# Antibody side chains against a plant helicase domain

The target was a helicase C-terminal domain-containing protein from rosids: MLLSFQQSSVPLLFKTAERLLQVRGRGKCKFILAYVSRARSMDTLILDEASRHGMRMIEVDGTRSVVGNLQGVIYEITLN

The starting binder was an antibody Fv, with heavy and light variable domains: VH: EVKLVESGGGLVKPGGSLKLSCAASGFTISNYSISWVRQTADKRLEWVASITVLSFYHYSGSVKGRFTISRDIARNILYLQMSSLRSEDTAMYYCARDRPPGLYLAYWGQGTLVTVSA VL: DVVVTQTPLSLPVSLGDQASISCRSSQSLLFFNGSDLLEWYLQKPGQSPKLLIYKASNRASGVPDRFSGSGSGTDFTLKISRVEAEDLGVYYCFQDVQYPGTFGGGTKLEIK

Folding the sequences together gives this model.
């Protein structure tokens, strides 16, 4: 699912993703995040949220691109 | 000990180019957000460019298209390639590293002076 | 862009006085976790800027307790309870919760 998020929705997204990964995959499933880096604090927010939920973010090779005046990438997110 | 040392400043004519270096020690440069911040003679501070902890590149509007931030991870050096220099780019250029989780510029180098003058 | 505005631009004091510096942001600096991501820096003469306060009210390591930060949302204050000679210099507030990161114009703390 490719989504662009406001800062205030990031914690809820990660909470929901953790629950789905726990119920369905026990670490076997992946959450796919299409991310656009909009601020330095958001990059830290994404890392902090993944860490808080015991998740590993792995960049999908070759997905870094320019999105308007910003940069984007696709991450695969799994439970540790 | 975290240490940042800038170099490469000097006098350059308008329209010219200059490449600044920031040698980092005591940490691995790719594990942190690291930034260039400049200070003009009137003591105003302006953020210039950053490579974030997620390896994204951001530029202030005043330098976008003219400056390129980059790094050499093997040598642990941050760079700022400056092109099409203008007199308003005259400043002391600092390299600064954040300190997660706080998102604050906790470590600063001593700066390198860039003077753009005819 | 988020504009942060400092007042006053110059703050003459006598040693031992209380000093108060204001920073006002054009947009809320409140982060989703309840923290206001507003920082204060001091640049002493001839030195690089040094972090004093992060998250509006937390003192950085080694910063004396005579420094305190307060405020939330858009209005922030740095107070120095008893100014010492080592406190002289220029104070800046800074936000980087929204591109581009922006500094206040600075407040010069100087002796009357």
């Amino acid at each position: 699912m490719l989504l662009s998020f406001q800062q205030s929705s990031v914690p809820l997204l990660f909470k929901t993703a953790e629950r789905l990964l726990q119920v369905r995959g026990r670490g076997k499933c992946k959450f796919i995040l299409a991310y656009v880096s909009r601020a330095r604090s958001m990059d830290t927010l994404i890392l902090d949220e993944a860490s808080r939920h015991g998740m590993r973010m792995i960049e999908v090779d070759g997905t870094r691109s320019v999105v308007g005046n910003l940069q984007g990438v696709i991450y695969e997110i799994t439970l540790n | 000990e975290v240490k940042l040392v800038e170099s490469g400043g000097g006098l350059v004519k308008p329209g010219g180019s200059l490449k600044l270096s920031c040698a980092a020690s005591g940490f691995t440069i790719s594990n942190y957000s690291i930034s260039w911040v400049r200070q003009t003679a009137d003591k105003r501070l302006e953020w210039v460019a950053s490579i974030t902890v997620l390896s994204f590149y951001h530029y202030s509007g005043s330098v976008k298209g003219r400056f390129t931030i980059s790094r050499d991870i093997a040598r642990n050096i941050l760079y700022l390639q400056m092109s099409s220099l203008r007199s308003e780019d005259t400043a002391m250029y600092y390299c600064a590293r954040d300190r997660p989780p706080g998102l604050y510029l906790a470590y600063w180098g001593q700066g390198t002076l860039v003077t753009v003058s005819a | 862009d988020v504009v942060v505005t400092q007042t006053p631009l110059s703050l003459p004091v006598s040693l031992g006085d209380q000093a108060s510096i204001s920073c006002r942001s054009s947009q809320s600096l409140l982060f989703f976790n309840g923290s206001d991501l507003l920082e204060w820096y001091l640049q002493k003469p001839g030195q690089s800027p040094k972090l004093l306060i992060y998250k509006a009210s937390n003192r950085a390591s080694g910063v004396p307790d005579r420094f305190s930060g307060s405020g939330s949302g858009t209005d922030f204050t740095l107070k120095i309870s008893r100014v010492e000679a080592e406190d002289l210099g220029v104070y800046y507030c800074f936000q980087d919760v929204q591109y581009p990161g922006t500094f206040g114009g600075g407040t010069k703390l100087e002796i009357k």

The site combined a helical stretch from target Arg40 to Asp48, the loop before it, a helix bearing Gln7, and neighboring strands and loops. We will number each chain sequentially, rather than by an antibody scheme, and mark binder residues heavy or light; all others belong to the target. Every structure and outcome came from computation, and none was measured. Each variant was compared with the parent, the best design up to that point.

## 1. Heavy Phe56

According to the model, proline in place of heavy Phe56 decreased binding. The phenyl ring, in CDR-H2, had lain against target Tyr35, Ser37, Asp43, Arg64 and the Gln71–Val73 strand. The variant could not be placed reliably, so we can only infer that proline covered too little surface or distorted the loop.

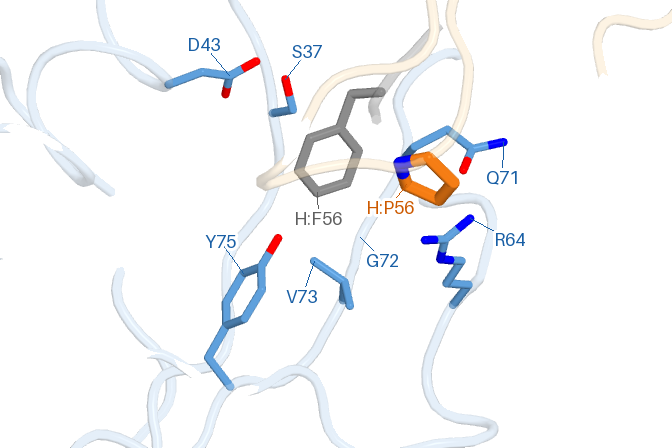
Proline in place of heavy Phe56 near target Arg64, Gln71 and Val73, with the old side chain gray, the new orange and the target blue. Throughout, dashed lines are the polar contacts of just the one model drawn; some don't hold up in repeat predictions, and the text doesn't count them.

## 2. Heavy Leu103 and light Tyr99

With arginine in place of heavy Leu103 and proline in place of light Tyr99, the predicted grip was about the same. In CDR-H3, arginine kept leucine's backbone hydrogen bond to target Arg40 and its packing on Ser41 and Thr44, adding a bond to the Ser41 backbone. Proline rested on Ala39, which tyrosine had only grazed. Losses elsewhere may have offset these gains.

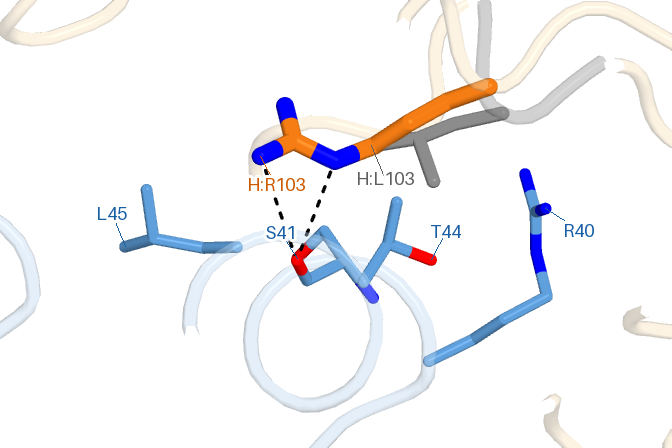
Arginine in place of heavy Leu103, with target Arg40, Ser41 and Thr44.

## 3. Heavy Ser55 and light Phe31

The variant with tyrosine in place of heavy Ser55 and isoleucine in place of light Phe31 was predicted to bind about as tightly as the parent. Tyrosine preserved the bond to target Arg64, which ran through the binder's backbone. Isoleucine gave up the ring's contacts with Gln7, Ser41 and Leu45, at no evident net cost.

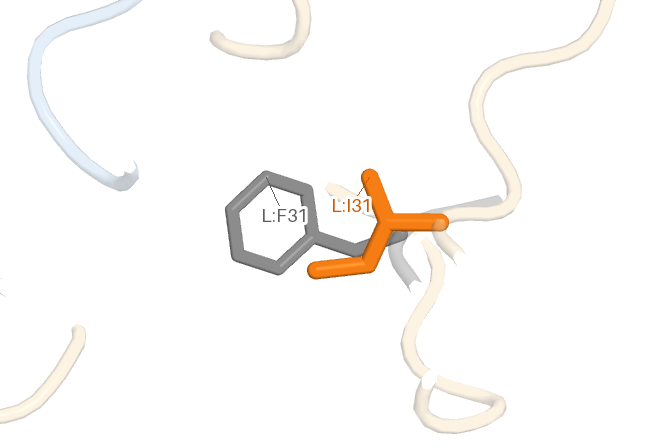
Isoleucine in place of light Phe31, with the old binder overlaid on the new pose and no target residue near enough to draw.

## 4. Heavy Tyr104

When arginine stood in place of heavy Tyr104, the binder was expected to bind about equally well. Tyrosine had brushed target Arg40; arginine packed against it but brought like charges together. Heavy Leu103 lost its contacts, while light Tyr99 gained a backbone bond to Arg38.

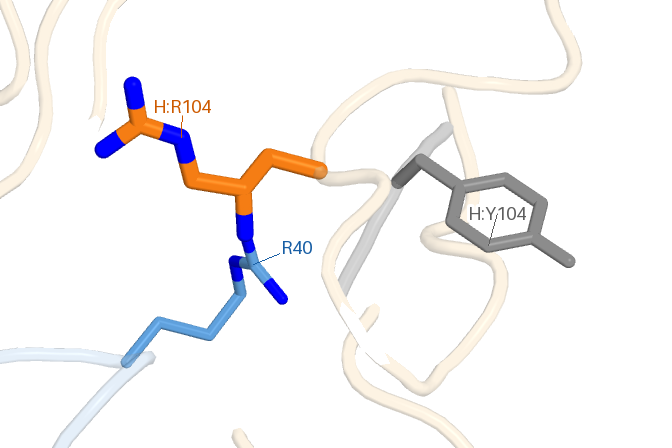
Arginine in place of heavy Tyr104, with target Arg40.

## 5. Heavy Leu103 and light Phe94

For tryptophan in place of heavy Leu103 and glutamate in place of light Phe94, the computed verdict was neutral. Tryptophan kept the backbone bond and traded packing on target Thr44 for Arg40. Glutamate formed a salt bridge with Arg40, which phenylalanine had scarcely reached, but heavy Asp98 lost its own. One acidic partner seemingly displaced another.

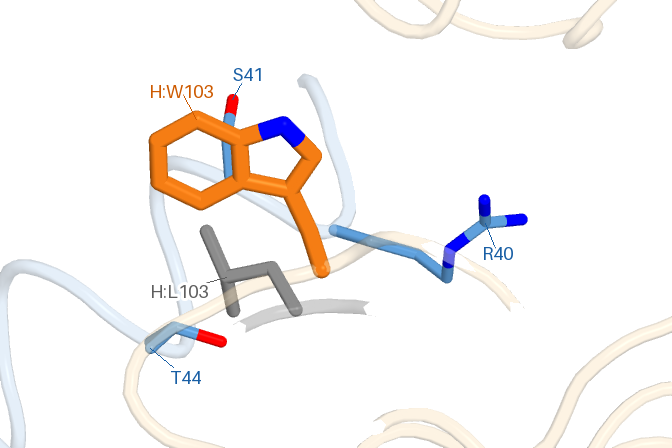
Tryptophan in place of heavy Leu103, with target Arg40, Ser41 and Thr44.

## 6. Heavy Asp98 and Leu103

According to the model, tryptophan in place of heavy Asp98 and tyrosine in place of heavy Leu103 left binding essentially unaffected. Tryptophan exchanged the salt bridge to target Arg40 for packing, and tyrosine retained only the Ser41 contact. Aromatic rings can associate favorably with arginine, which may have compensated.

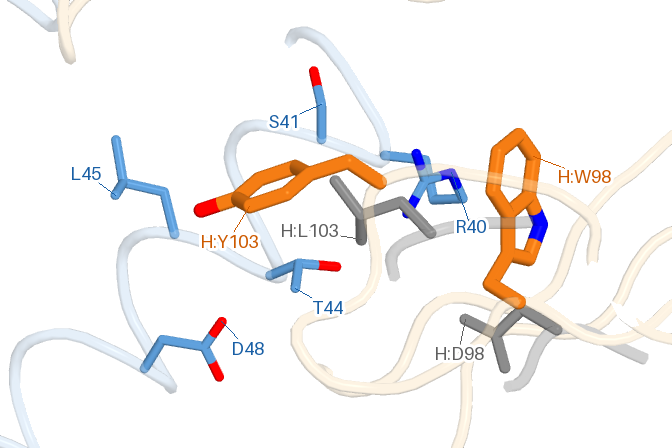
Tryptophan in place of heavy Asp98 and tyrosine in place of heavy Leu103, with target Arg40, Ser41 and Thr44.

## 7. Heavy Phe56

With tyrosine in place of heavy Phe56, the binder was predicted to grip worse. As with proline, no trustworthy pose emerged. Tyrosine adds only a hydroxyl, so the niche beside target Arg64 and Val73 may have required both the ring's bulk and its nonpolar tip.

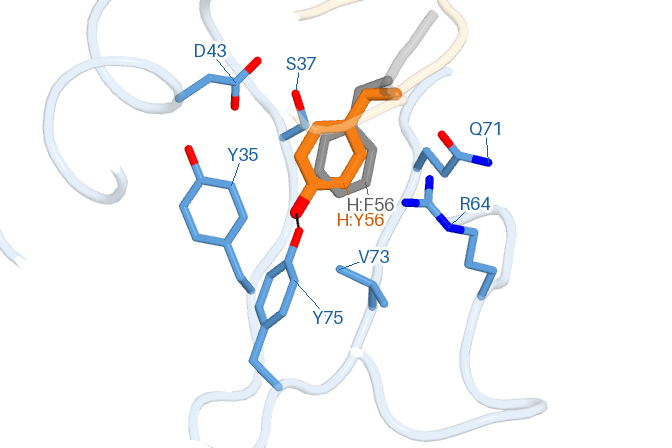
Tyrosine in place of heavy Phe56, with target Tyr35, Arg64, Gln71 and Val73.

## 8. Heavy Thr52

The variant with serine in place of heavy Thr52 was predicted to bind more tightly than the parent. Serine kept the hydrogen bond and packing with target Asp43, but no longer packed on Arg40. Dropping the methyl group perhaps eased crowding while preserving a hydroxyl for the carboxylate. This became the parent.

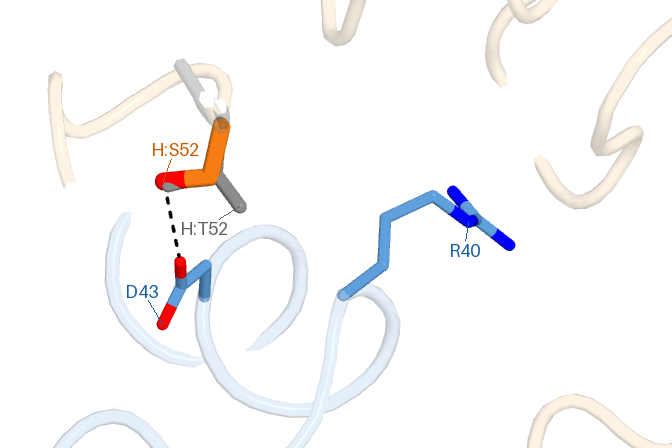
Serine in place of heavy Thr52, with target Arg40 and Asp43.

## 9. Heavy Asp98 and light Leu30

With tyrosine in place of heavy Asp98 and isoleucine in place of light Leu30, binding was expected to be worse. Packing replaced the salt bridge to target Arg40, and a faint light-chain contact with Gln7 disappeared. Losing the charge may have mattered, but variant 6 had tolerated that, so the cause remained uncertain.

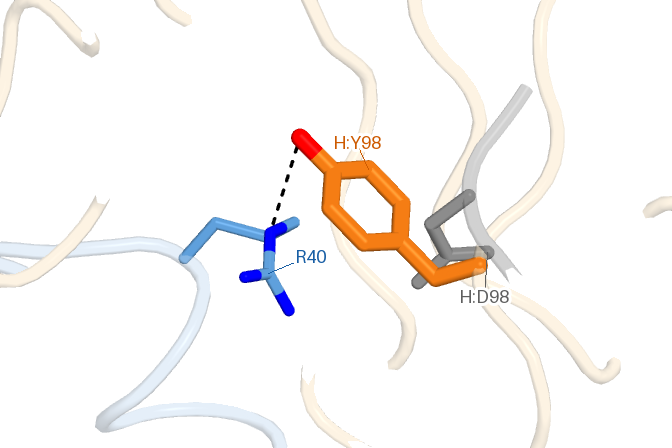
Tyrosine in place of heavy Asp98, with target Arg40.

## 10. Heavy Ser33 and Tyr57

Leucine in place of heavy Ser33, together with arginine in place of heavy Tyr57, came out neutral for predicted binding. Packing on target Arg40 and the backbone bond to Gln71, respectively, survived. Heavy Ser52 lost its hydrogen bond to Asp43, but light Tyr99 supplied one, possibly compensating.

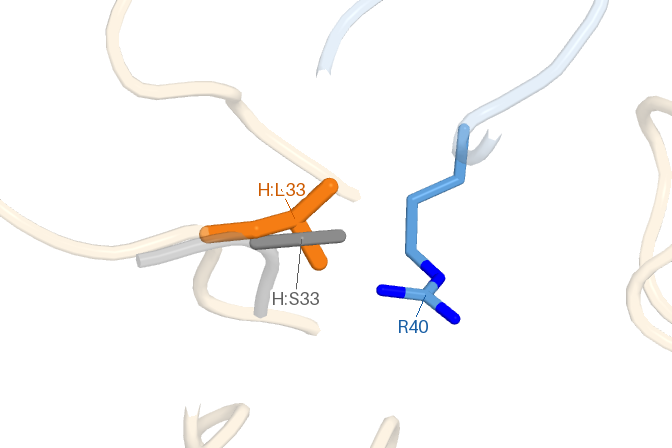
Leucine in place of heavy Ser33, with target Arg40.

## 11. Heavy His58 and light Phe32

According to the model, phenylalanine in place of heavy His58 and proline in place of light Phe32 increased binding. Histidine had hydrogen-bonded to target Ser37 and touched Leu70; phenylalanine instead lay along Arg38, Ala39 and Arg40, plausibly suiting their nonpolar portions. Proline kept packing on Gln7, Ser8 and Leu45, but lost Pro11 and a backbone bond to Gln7. Neither replacement could be credited alone, and both were carried forward.

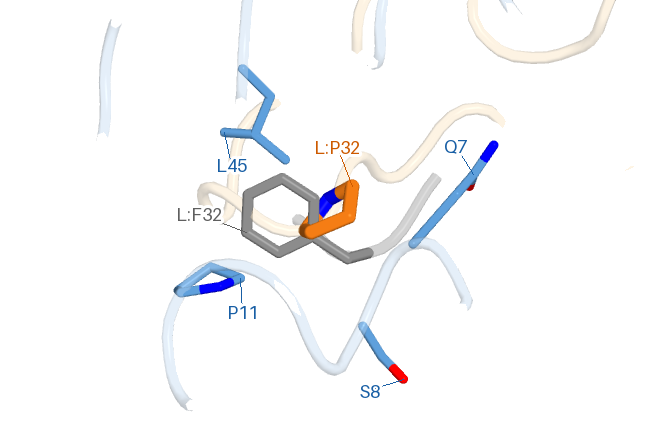
Proline in place of light Phe32, with target Gln7, Ser8, Pro11 and Leu45.

## 12. Heavy Tyr57 and Pro101

With phenylalanine in place of heavy Tyr57 and serine in place of heavy Pro101, the modelled grip hardly changed. A marginal contact with target Gln71 faded, and serine, like proline, only skimmed Asp48. Both positions were peripheral in this parent.

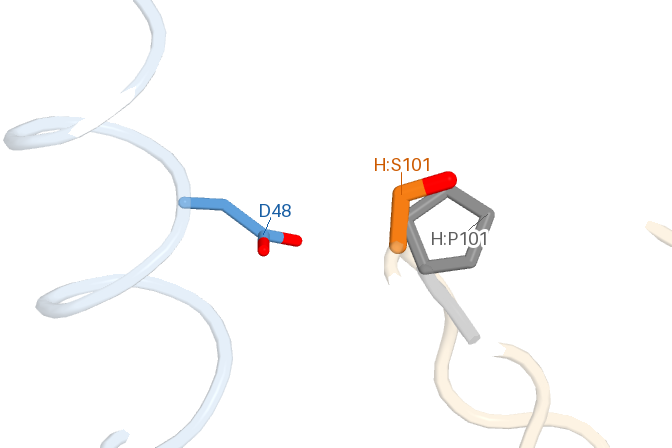
Serine in place of heavy Pro101, with target Asp48.

## 13. Heavy Tyr57 and Leu103

The variant with phenylalanine in place of heavy Tyr57 and threonine in place of heavy Leu103 was predicted to bind more tightly than the parent. Phenylalanine remained at the fringe of target Gln71. Threonine kept leucine's contacts and added packing on Arg40, while heavy Gly102 gained a backbone bond to Asp48. The shorter side chain may have let CDR-H3 settle against the helix, though it was never tested alone. Both replacements entered the parent.

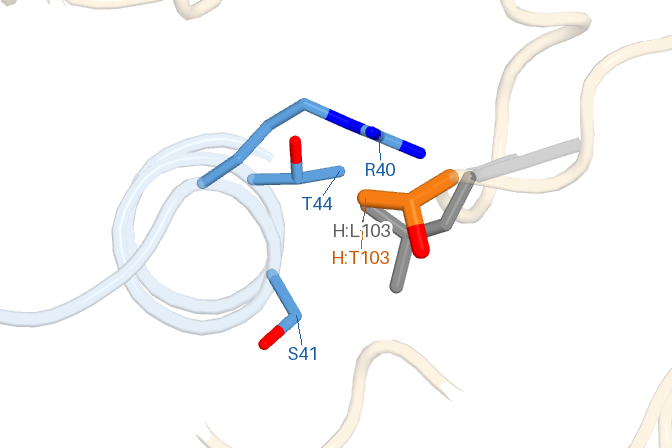
Threonine in place of heavy Leu103, with target Arg40, Ser41 and Thr44.

## 14. Heavy Gly102

When serine stood in place of heavy Gly102, the binder was expected to bind about equally well. The backbone bond to target Asp48 gave way to a glancing contact with Thr44, and heavy Asp98 lost its salt bridge. New packing, by heavy Pro101 on Asp48 and heavy Phe56 on Tyr35, may have balanced this.

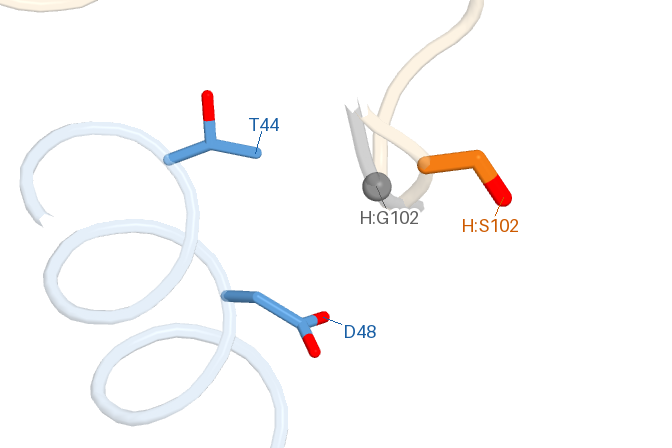
Serine in place of heavy Gly102, with target Thr44 and Asp48.

## 15. Heavy Leu105 and light Phe31

For threonine in place of heavy Leu105 and tryptophan in place of light Phe31, the computed verdict was strongly destabilizing. Threonine lost a slight contact with target Arg40. Tryptophan kept Leu45 but exchanged Ser41 and Met42 for Gln7. The backbone bonds from heavy Gly102 and Thr103 also vanished, suggesting that one or both replacements had unseated CDR-H3.

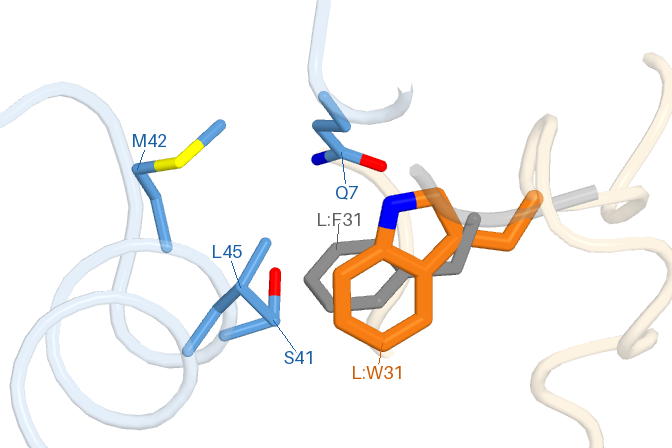
Tryptophan in place of light Phe31, with target Gln7, Ser41, Met42 and Leu45.

## 16. Heavy Ser35 and Ser55

According to the model, tyrosine in place of heavy Ser35 and glycine in place of heavy Ser55 greatly decreased binding. Tyrosine hydrogen-bonded to and packed on target Arg40, which serine had hardly reached. Yet glycine lost the backbone bond to Arg64, and heavy Phe58 left Arg38–Arg40. Crowding by tyrosine or loosening of CDR-H2 by glycine could each have been responsible.

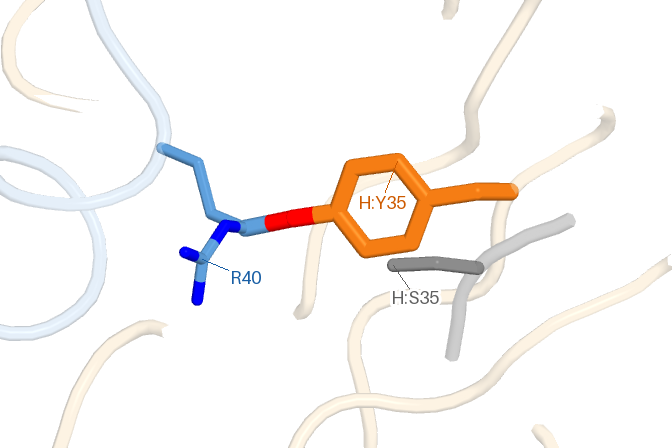
Tyrosine in place of heavy Ser35, with target Arg40.

## What the target wanted

The best design was variant 13, carrying heavy Ser52, Phe57, Phe58 and Thr103, and light Pro32. Its predicted binding was far better than the starting binder's, with moderate confidence in the interface.

Its sequence was: VH: EVKLVESGGGLVKPGGSLKLSCAASGFTISNYSISWVRQTADKRLEWVASISVLSFFFYSGSVKGRFTISRDIARNILYLQMSSLRSEDTAMYYCARDRPPGTYLAYWGQGTLVTVSA VL: DVVVTQTPLSLPVSLGDQASISCRSSQSLLFPNGSDLLEWYLQKPGQSPKLLIYKASNRASGVPDRFSGSGSGTDFTLKISRVEAEDLGVYYCFQDVQYPGTFGGGTKLEIK

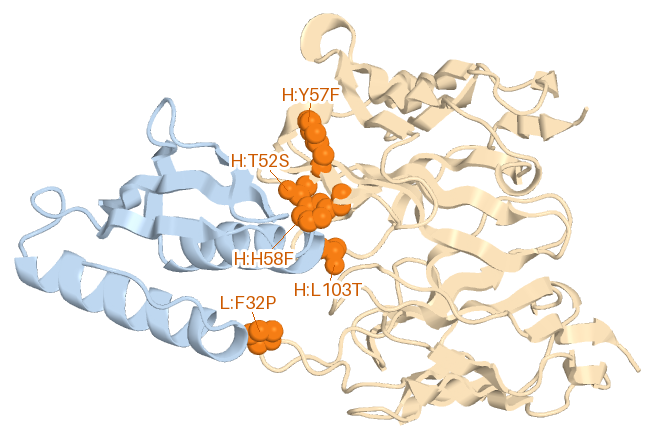
The final complex, with the target pale blue, the binder pale orange and side chains differing from the start as orange spheres.

The predictions favored phenylalanine at heavy 56, against target Arg64, Gln71 and Val73, and a small hydroxyl at heavy 52 for Asp43. Around target Arg40, the best design placed aspartates at heavy 98 and light 96, a phenyl ring at heavy 58 and a compact threonine at heavy 103. Nonpolar light Phe31 and Pro32 covered Leu45, while the binder's backbone bonded to Arg40, Ser41, Asp48 and Arg64.

The predictions disfavored proline or tyrosine at heavy 56, and the paired replacements at heavy 98 and light 30, heavy 105 and light 31, and heavy 35 and 55. Extra contacts with Arg40 brought no predicted gain when they came at the expense of the surrounding fit.